Q: The target is a Cohnella leucine-responsive regulatory protein, an Lrp/AsnC family transcriptional regulator.

Target sequence: MVNQAIDDIDLRILNALLNNALLSNKEIGETVHLTGQAVGARVRKLQDLGVIEGYTLRWNPELIGLHVHAFLIVFMNANHTHQAFLEFVRSTEAVTEVHRVGGEGCYWLRVRISTVAALNKLLEDVLKFGNYKLSISIEKVK

Starting minibinder sequence: GLRVLKETKPMEASEALKELQKLSAKYAKSKSFRKSAPILLEFLRQQAAKGDESVKYKLRASADEDDPDFNDVRVELIARR

Co-folded model of the target and the binder:
């Protein structure tokens, strides 16, 4: 049944929230020509369907002392299970994003960490699971 | 595409440090190299101080094919046990 399908108005509401999640339902309604109540119902539908998974904020880690931004490609050693690696990265706060990738390597990691010394310790731990390629983030473009 | 300008053999940390110092001087005009090199130099300096010969490092320097003046040379570090 597709009576809960996402329509054009739902997509415009979603886009407004993607640009500014602090917009009220009334403010959104002014742009999509709906009441605040009608917008609220559509937002709840988007949440119930899982289109909206939650809300967060954008932040600047460097301004709070996380001066090293790096990416890793990890090449898993045949003698280690992926489960152990996943437990490690999921429990490691400096690893802020992990993807299992097709192509080069097994996993892609984003690391945000305070010092090179801390990076060294993290990479010693990564070497227990496999080899890595380390790239330093040069510039955030988007 | 990327054009590989230099790819080293696997080396001990102390040798990789010397090689990175040489590349840093060669590509001193590159904004990307200048941004990453201080971090990688300190990383290799700390690894060399540990003396763990079981880990080898490669350096790979590359540039975009449409960057004939090498204004944006990038460097990656690959570690192997």
């Amino acid at each position: 049944m597709v009576n809960q399908a996402i329509d054009d108005i739902d997509l415009r509401i979603l886009n407004a929230l993607l640009n500014n999640a602090l917009l009220s339902n009334k403010e959104i309604g002014e742009t999509v020509h709906l009441t605040g109540q009608a917008v609220g119902a559509r937002v709840r539908k988007l949440q119930d369907l899982g289109v909206i998974e939650g809300y967060t904020l954008r932040w600047n880690p460097e301004l709070i002392g996380l001066h090293v931004h790096a990416f890793l490609i990890v090449f898993m050693n045949a003698n280690h299970t992926h489960q152990a690696f996943l437990e490690f990265v999921r429990s490691t706060e400096a690893v802020t994003e992990v993807h299992r990738v097709g192509g080069e390597g097994c996993y892609w990691l984003r690391v945000r960490i305070s010092t090179v010394a801390a990076l060294n310790k993290l990479l010693e731990d990564v070497l227990k699971f496999g080899n890595y390629k380390l790239s330093i983030s040069i510039e955030k473009v988007k | 595409g990327l054009r590989v300008l230099k790819e080293t053999k696997p080396m001990e940390a102390s040798e990789a440090l010397k090689e990175l110092q040489k590349l840093s001087a060669k590509y001193a005009k590159s904004k990307s190299f200048r941004k990453s090199a201080p971090i990688l130099l300190e990383f290799l300096r700390q690894q060399a101080a540990k003396g763990d010969e079981s880990v080898k490092y490669k350096l790979r320097a590359s540039a975009d094919e449409d960057d004939p003046d090498f204004n944006d040379v990038r460097v990656e570090l690959i570690a192997r046990r």

All structures and binding outcomes here are computed rather than measured.

The first round is I39R/A79L. Binder I39 rests on target I136, while A79 lies against target Y132 and shares a backbone hydrogen bond with it. After these swaps, how well does the binder bind?

A: Probably far less well, so the starting design remains the reference. No reliable pose emerges. Arginine may put a charge where a nonpolar group fits better, but neither swap can be blamed alone.

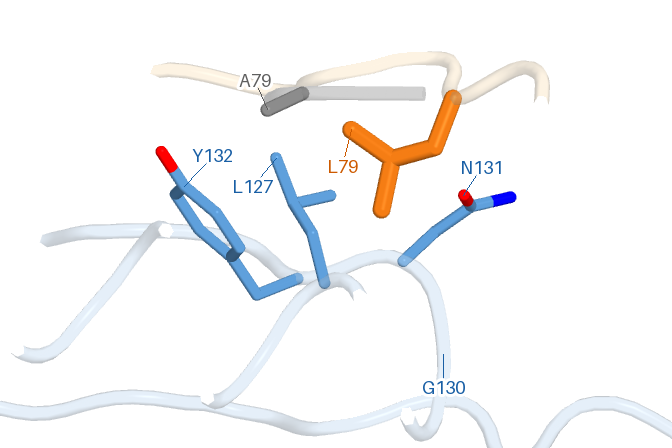
A79L laid onto the earlier pose near target L127, N131 and Y132, with the old side chain gray, the new one orange and target residues blue. Throughout, dashed lines are the polar contacts of just the one model drawn; some don't hold up in repeat predictions, and the text doesn't count them.

Q: Binder S32, in helix 2, sits against target I138. Is S32G worth making?

A: Probably, yes. A gain is predicted, and this becomes the reference. Glycine only grazes I138, while binder K31 gains a salt bridge to target E139 and binder E76 loses its hydrogen bond to target S135. Removing the side chain may let the helix settle differently.

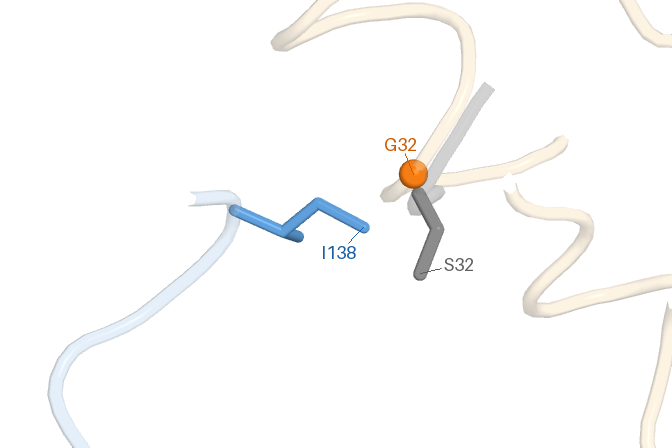
S32G beside target I138.

Q: Binder K50 forms a salt bridge with target E124, and loop residue V55 touches target L127. Does binding drop with K50N/V55F?

A: Yes, it is predicted to drop sharply. F55 still meets L127, but N50 hardly reaches E124. The lost charge pair is a plausible cause, though the bulkier ring could contribute.

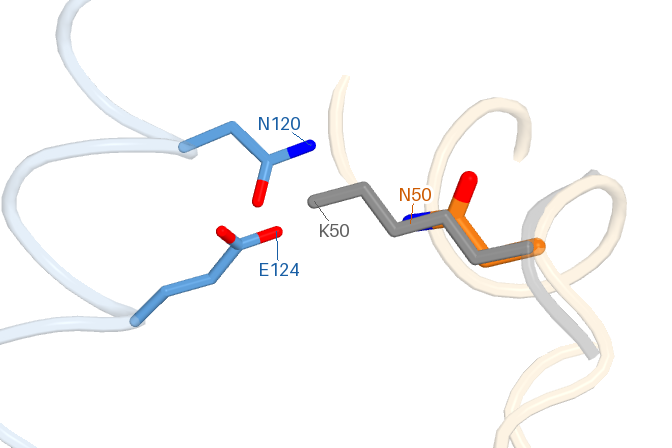
K50N near target N120 and E124.

Q: Binder K35, in helix 2, leans on target I138. How does K35M alter the interaction?

A: It is predicted to weaken. Methionine keeps the I138 contact, and binder K31 now also presses against target E139, so the contacts don't explain the decline.

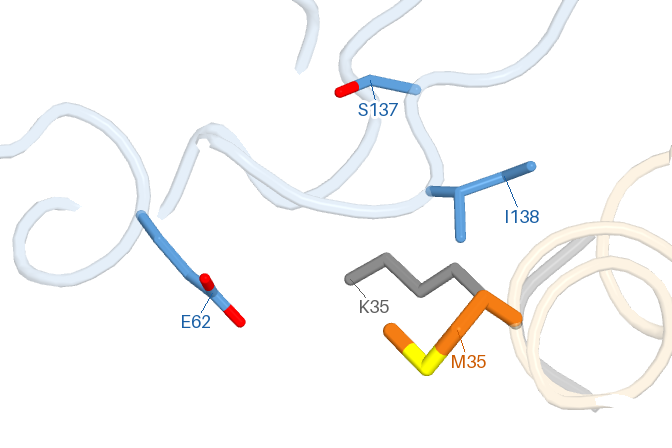
K35M with target E62, S137 and I138.

Q: Binder S36 and I39 both touch target I136. How well does S36E/I39Y bind?

A: Probably much less well. E36 reaches target I136 and I138, while Y39 touches target V68 and I136 and hydrogen-bonds to the backbone of target H67. Binder K31 loses its salt bridge, suggesting that the larger residues nudge the helix out of place.

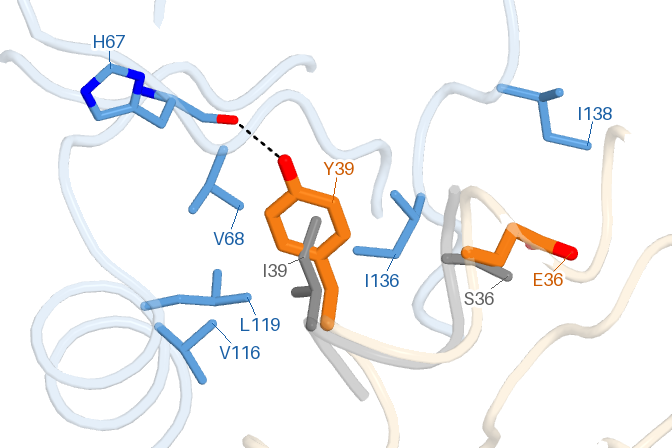
S36E/I39Y among target H67, V68, I136 and I138.

Q: Is I39W alone worthwhile, at that same contact with target I136?

A: Probably not; binding is predicted to fall steeply. Tryptophan leaves I136 for target V68, S114, T115 and V116. Binder K31 loses its salt bridge, and binder L40 loses target L134. The ring seems too large for isoleucine's place.

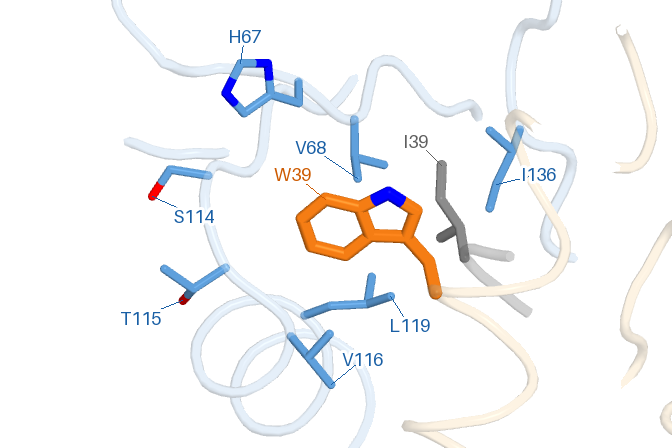
I39W with target V68, S114, T115, V116 and I136.

Q: Binder L77, in strand 3, pairs its backbone with target L134. Does L77Q lower binding?

A: Yes, a large drop is predicted. Q77 pairs with target Y132 instead and touches target L127, while binder A79 loses Y132. The strand appears to slip out of register, so a side chain may matter even where the backbone makes the bond.

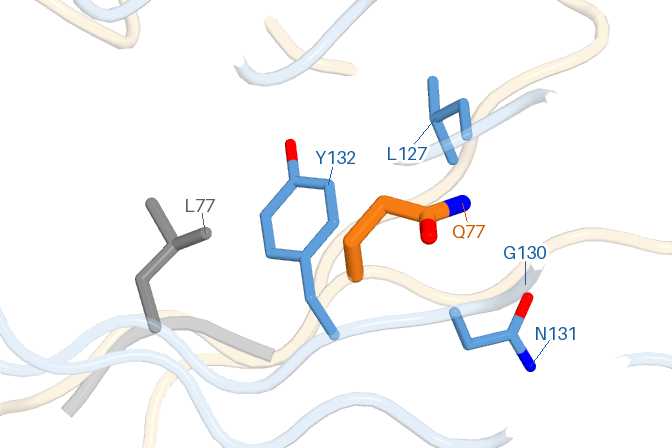
L77Q near target L127, N131 and Y132, with the old binder laid onto the new pose.

Q: Besides L77's pairing with target L134, binder R81 makes a backbone hydrogen bond to target N131. What does L77E/R81M do to the interaction?

A: It is predicted to be greatly diminished, with no dependable pose to inspect. Given the glutamine result, a polar residue at 77 is the likelier culprit, though R81M is not cleared.

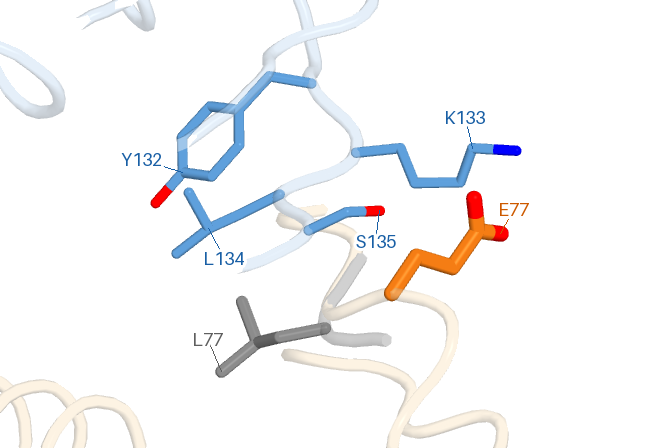
L77E laid onto the earlier pose beside target Y132, K133, L134 and S135.

Q: In strand 3, binder I78 touches target K133 and R80 touches target N131. How is binding after I78Y/R80S?

A: Probably better than before, and both swaps join S32G in the reference. Each new residue keeps the same partner. Tyrosine may give the lysine a broader surface, or removing arginine may ease repulsion near it; the effects aren't separated.

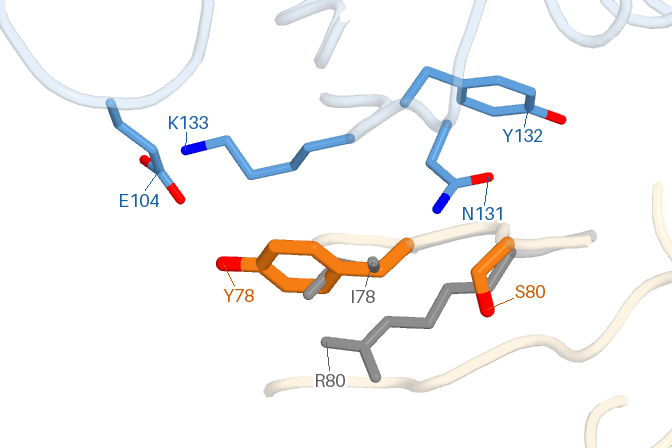
I78Y/R80S with target E104, N131, Y132 and K133.

Q: Binder K50 pairs with target E124, and Y78 lies along target K133. Is K50E/Y78N worth it?

A: Probably not; a large loss is expected. E50 has no lasting target contact, while N78 still touches K133. Charge repulsion from E124 would make sense, and both variants lacking K50 fare badly, but each carries another swap.

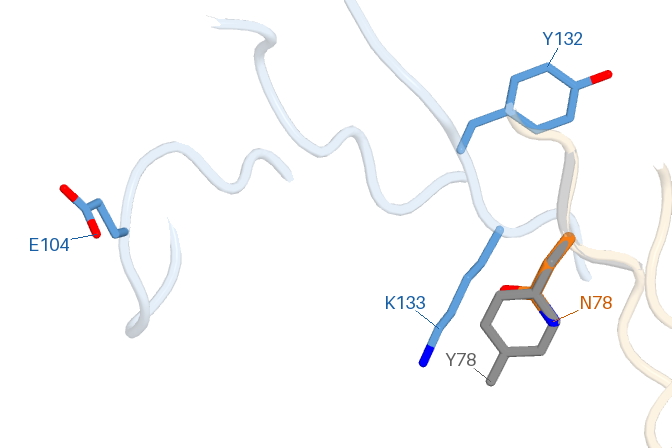
Y78N near target E104, Y132 and K133.

Q: Binder Q46, in helix 2, touches target A117, while S62, in strand 2, has no stable target contact. Does binding drop with Q46I/S62V?

A: No, it is predicted to hold steady, so the reference stays. I46 spans target V116, A117 and N120, binder F43 gains nonpolar contacts, and V62 stays off the target. The extra packing brings no evident net benefit.

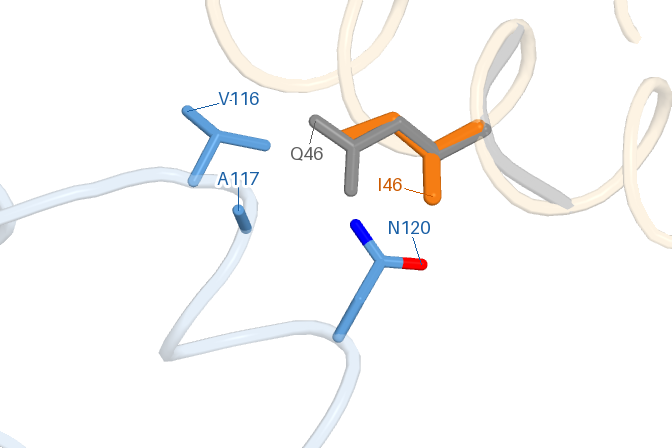
Q46I beside target V116, A117 and N120.

Q: Binder F43, in helix 2, rests on target N120 and L123, and Y78 on target K133. How does F43L/Y78F change the interaction?

A: The prediction leaves it essentially unaltered, and neither swap is kept. L43 retains both partners and adds target L119 and a backbone hydrogen bond to N120, though binder L40 loses target L134. F78 still meets K133, suggesting that the hydroxyl is dispensable.

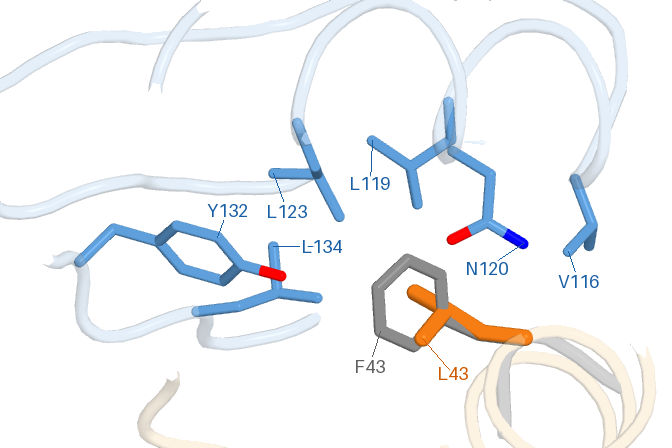
F43L among target L119, N120, L123 and L134.

Q: How well does F43L/Q46E bind, changing that same phenylalanine and the glutamine on target A117?

A: Probably about as well as before, leaving the reference unchanged. L43 repeats its contacts, and E46 keeps A117 while hydrogen-bonding to target N120. Position 46 seems to tolerate varied chemistry.

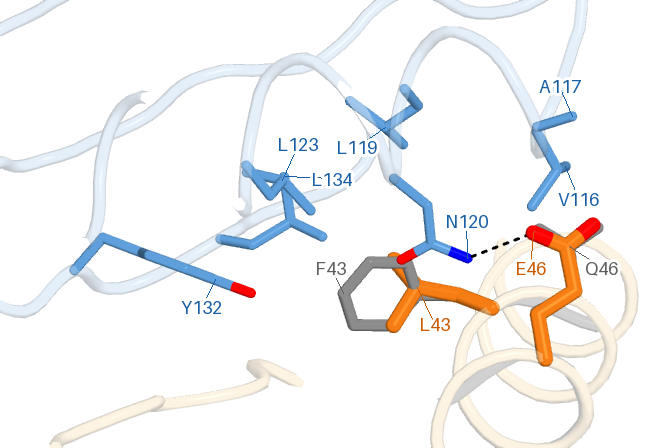
F43L/Q46E with target A117, L119, N120 and L123.

Q: Binder S36 touches target I136, and L77 now rests against target L134 as well as pairing with it. Is S36F/L77Q worth trying?

A: Probably not; predicted binding falls a long way. F36 touches target I136 and I138. Q77 keeps the backbone bond, but both it and binder L40 lose their packing against L134. As with L77Q alone, glutamine looks ill suited here, though F36 may add to the cost.

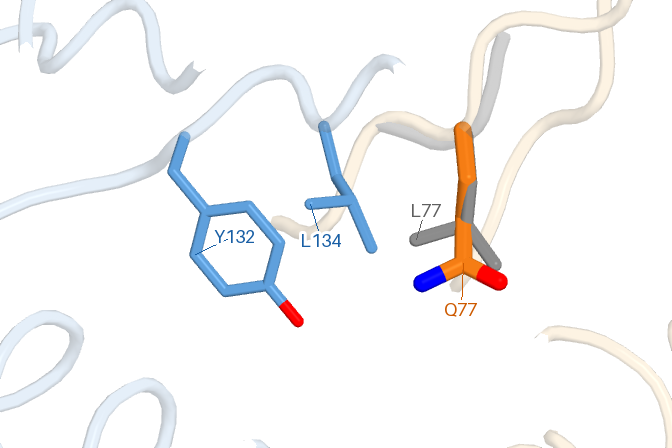
L77Q beside target Y132 and L134.

Q: Take F43H/L77F, where binder F43 meets target N120 and L123, and L77 meets target L134. Does binding drop?

A: Yes, it is predicted to drop. F77 keeps leucine's contacts. H43 hydrogen-bonds to N120 but leaves L123, and binder Q47 loses its own bond to N120. Histidine may be too polar for this patch, although its effect isn't isolated.

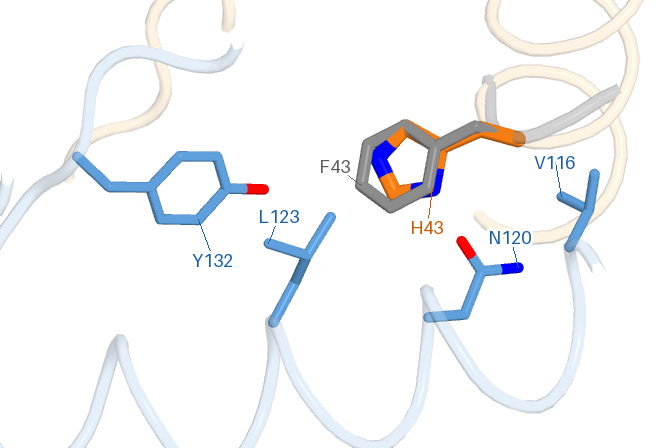
F43H near target V116, N120, L123 and Y132.

Q: Binder Q46 touches target A117, and Y57, in strand 2, just brushes target Y132. How does Q46I/Y57M alter the interaction?

A: It is predicted to be enhanced, and this becomes the reference. I46 covers target V116, A117 and N120, binder F43 gains target V116 and L119, and M57 still only skims Y132. Since Q46I/S62V made no clear difference, methionine or the combination may matter, but the contacts don't show how.

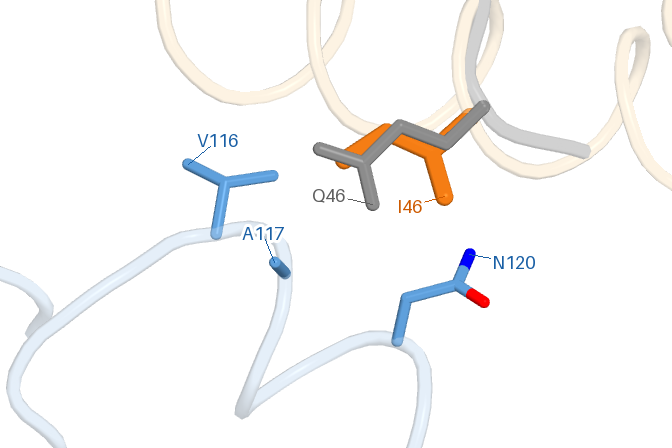
Q46I with target V116, A117 and N120.

Q: Binder S36 sits on target I136. In this reference, E76 of strand 3 forms a salt bridge with target K133 and a hydrogen bond with target S135. How well does S36A/E76A bind?

A: Probably far less well. The pose shifts, A76 has no lasting contact, and A36 ends up faintly touching target N120, L123 and Y132. Losing glutamate's polar anchors may let the binder slide, though S36A could share the blame.

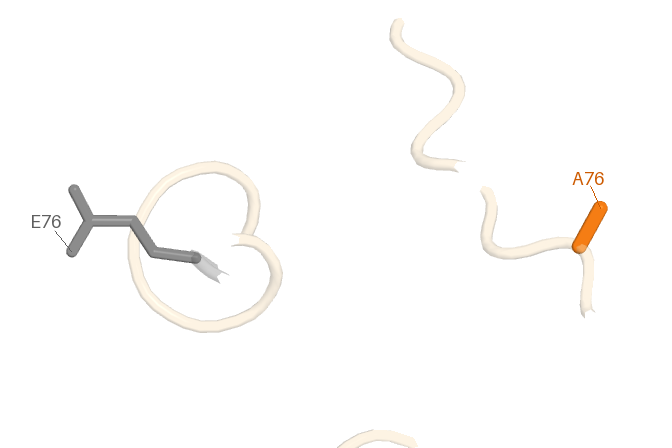
E76A with the old binder laid onto the new pose, and no target residue close enough to draw.

Q: Binder A79 touches and pairs with target Y132, and R81 has its backbone bond to target N131. Is A79M/R81E worthwhile?

A: Probably not; a steep fall is predicted. Both backbone bonds survive and both new residues reach target L127, so the contacts offer no clear explanation.

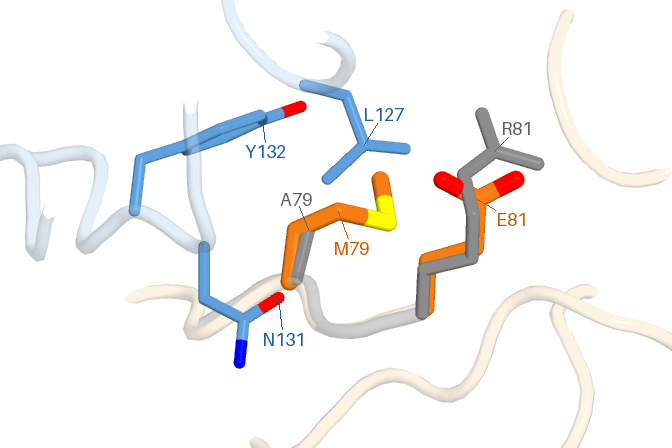
A79M/R81E near target L127, N131 and Y132.

Q: Binder S14, in helix 1, has no stable target contact, while F43 now touches target V116, L119, N120, L123 and L134. Does S14A/F43L lower binding?

A: No, it is expected to hold steady, and the reference stands. A14 stays off the target, and L43 keeps V116, N120 and L123, which apparently suffices.

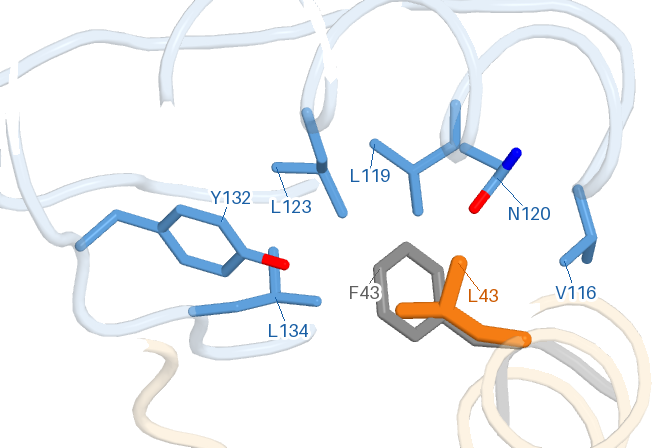
F43L among target V116, L119, N120, L123 and L134.

Q: Which design comes out best overall?

A: The one carrying S32G/Q46I/Y57M/I78Y/R80S, which has a confidently modelled interface and is predicted to bind far better than the start.

Final sequence: GLRVLKETKPMEASEALKELQKLSAKYAKSKGFRKSAPILLEFLRIQAAKGDESVKMKLRASADEDDPDFNDVRVELYASR

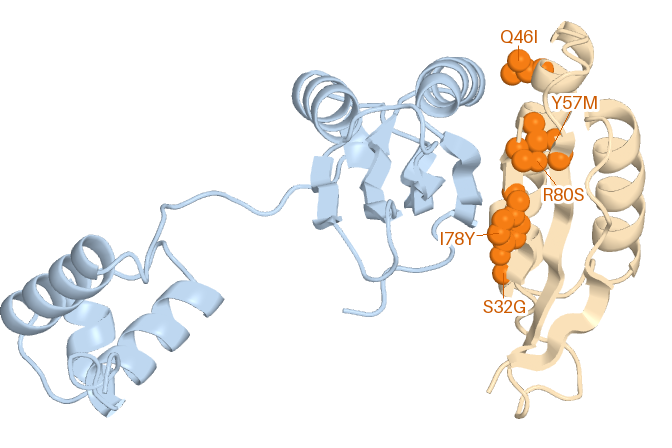
The final complex, with the target pale blue, the binder pale orange and side chains that differ from the start as orange spheres.

Q: What does this target want from a binder?

A: The predictions favor a helix and a strand working together. On binder helix 2, they favor glycine at 32, lysine at 35, and nonpolar I39, L40 and F43 over target V116, L119, L123, L134 and I136. Leucine also serves at 43. Isoleucine fits at 46, though a gain appears only alongside M57. Binder Q47 hydrogen-bonds to target N120, and binder K31, K50 and E76 complement the charges of target E139, E124 and K133, respectively.

On binder strand 3, they favor backbone pairing with target Y132 and L134, supported by leucine at 77 and alanine at 79, with an aromatic residue at 78 accompanied by serine at 80.

They disfavor bulk at binder position 39 and polar residues at 77. Variants replacing binder S36, K50, E76, A79 or R81 also fare badly, though always in paired swaps. Extra contacts alone are a poor guide to predicted binding, especially when they come at the expense of a salt bridge or the strand's register.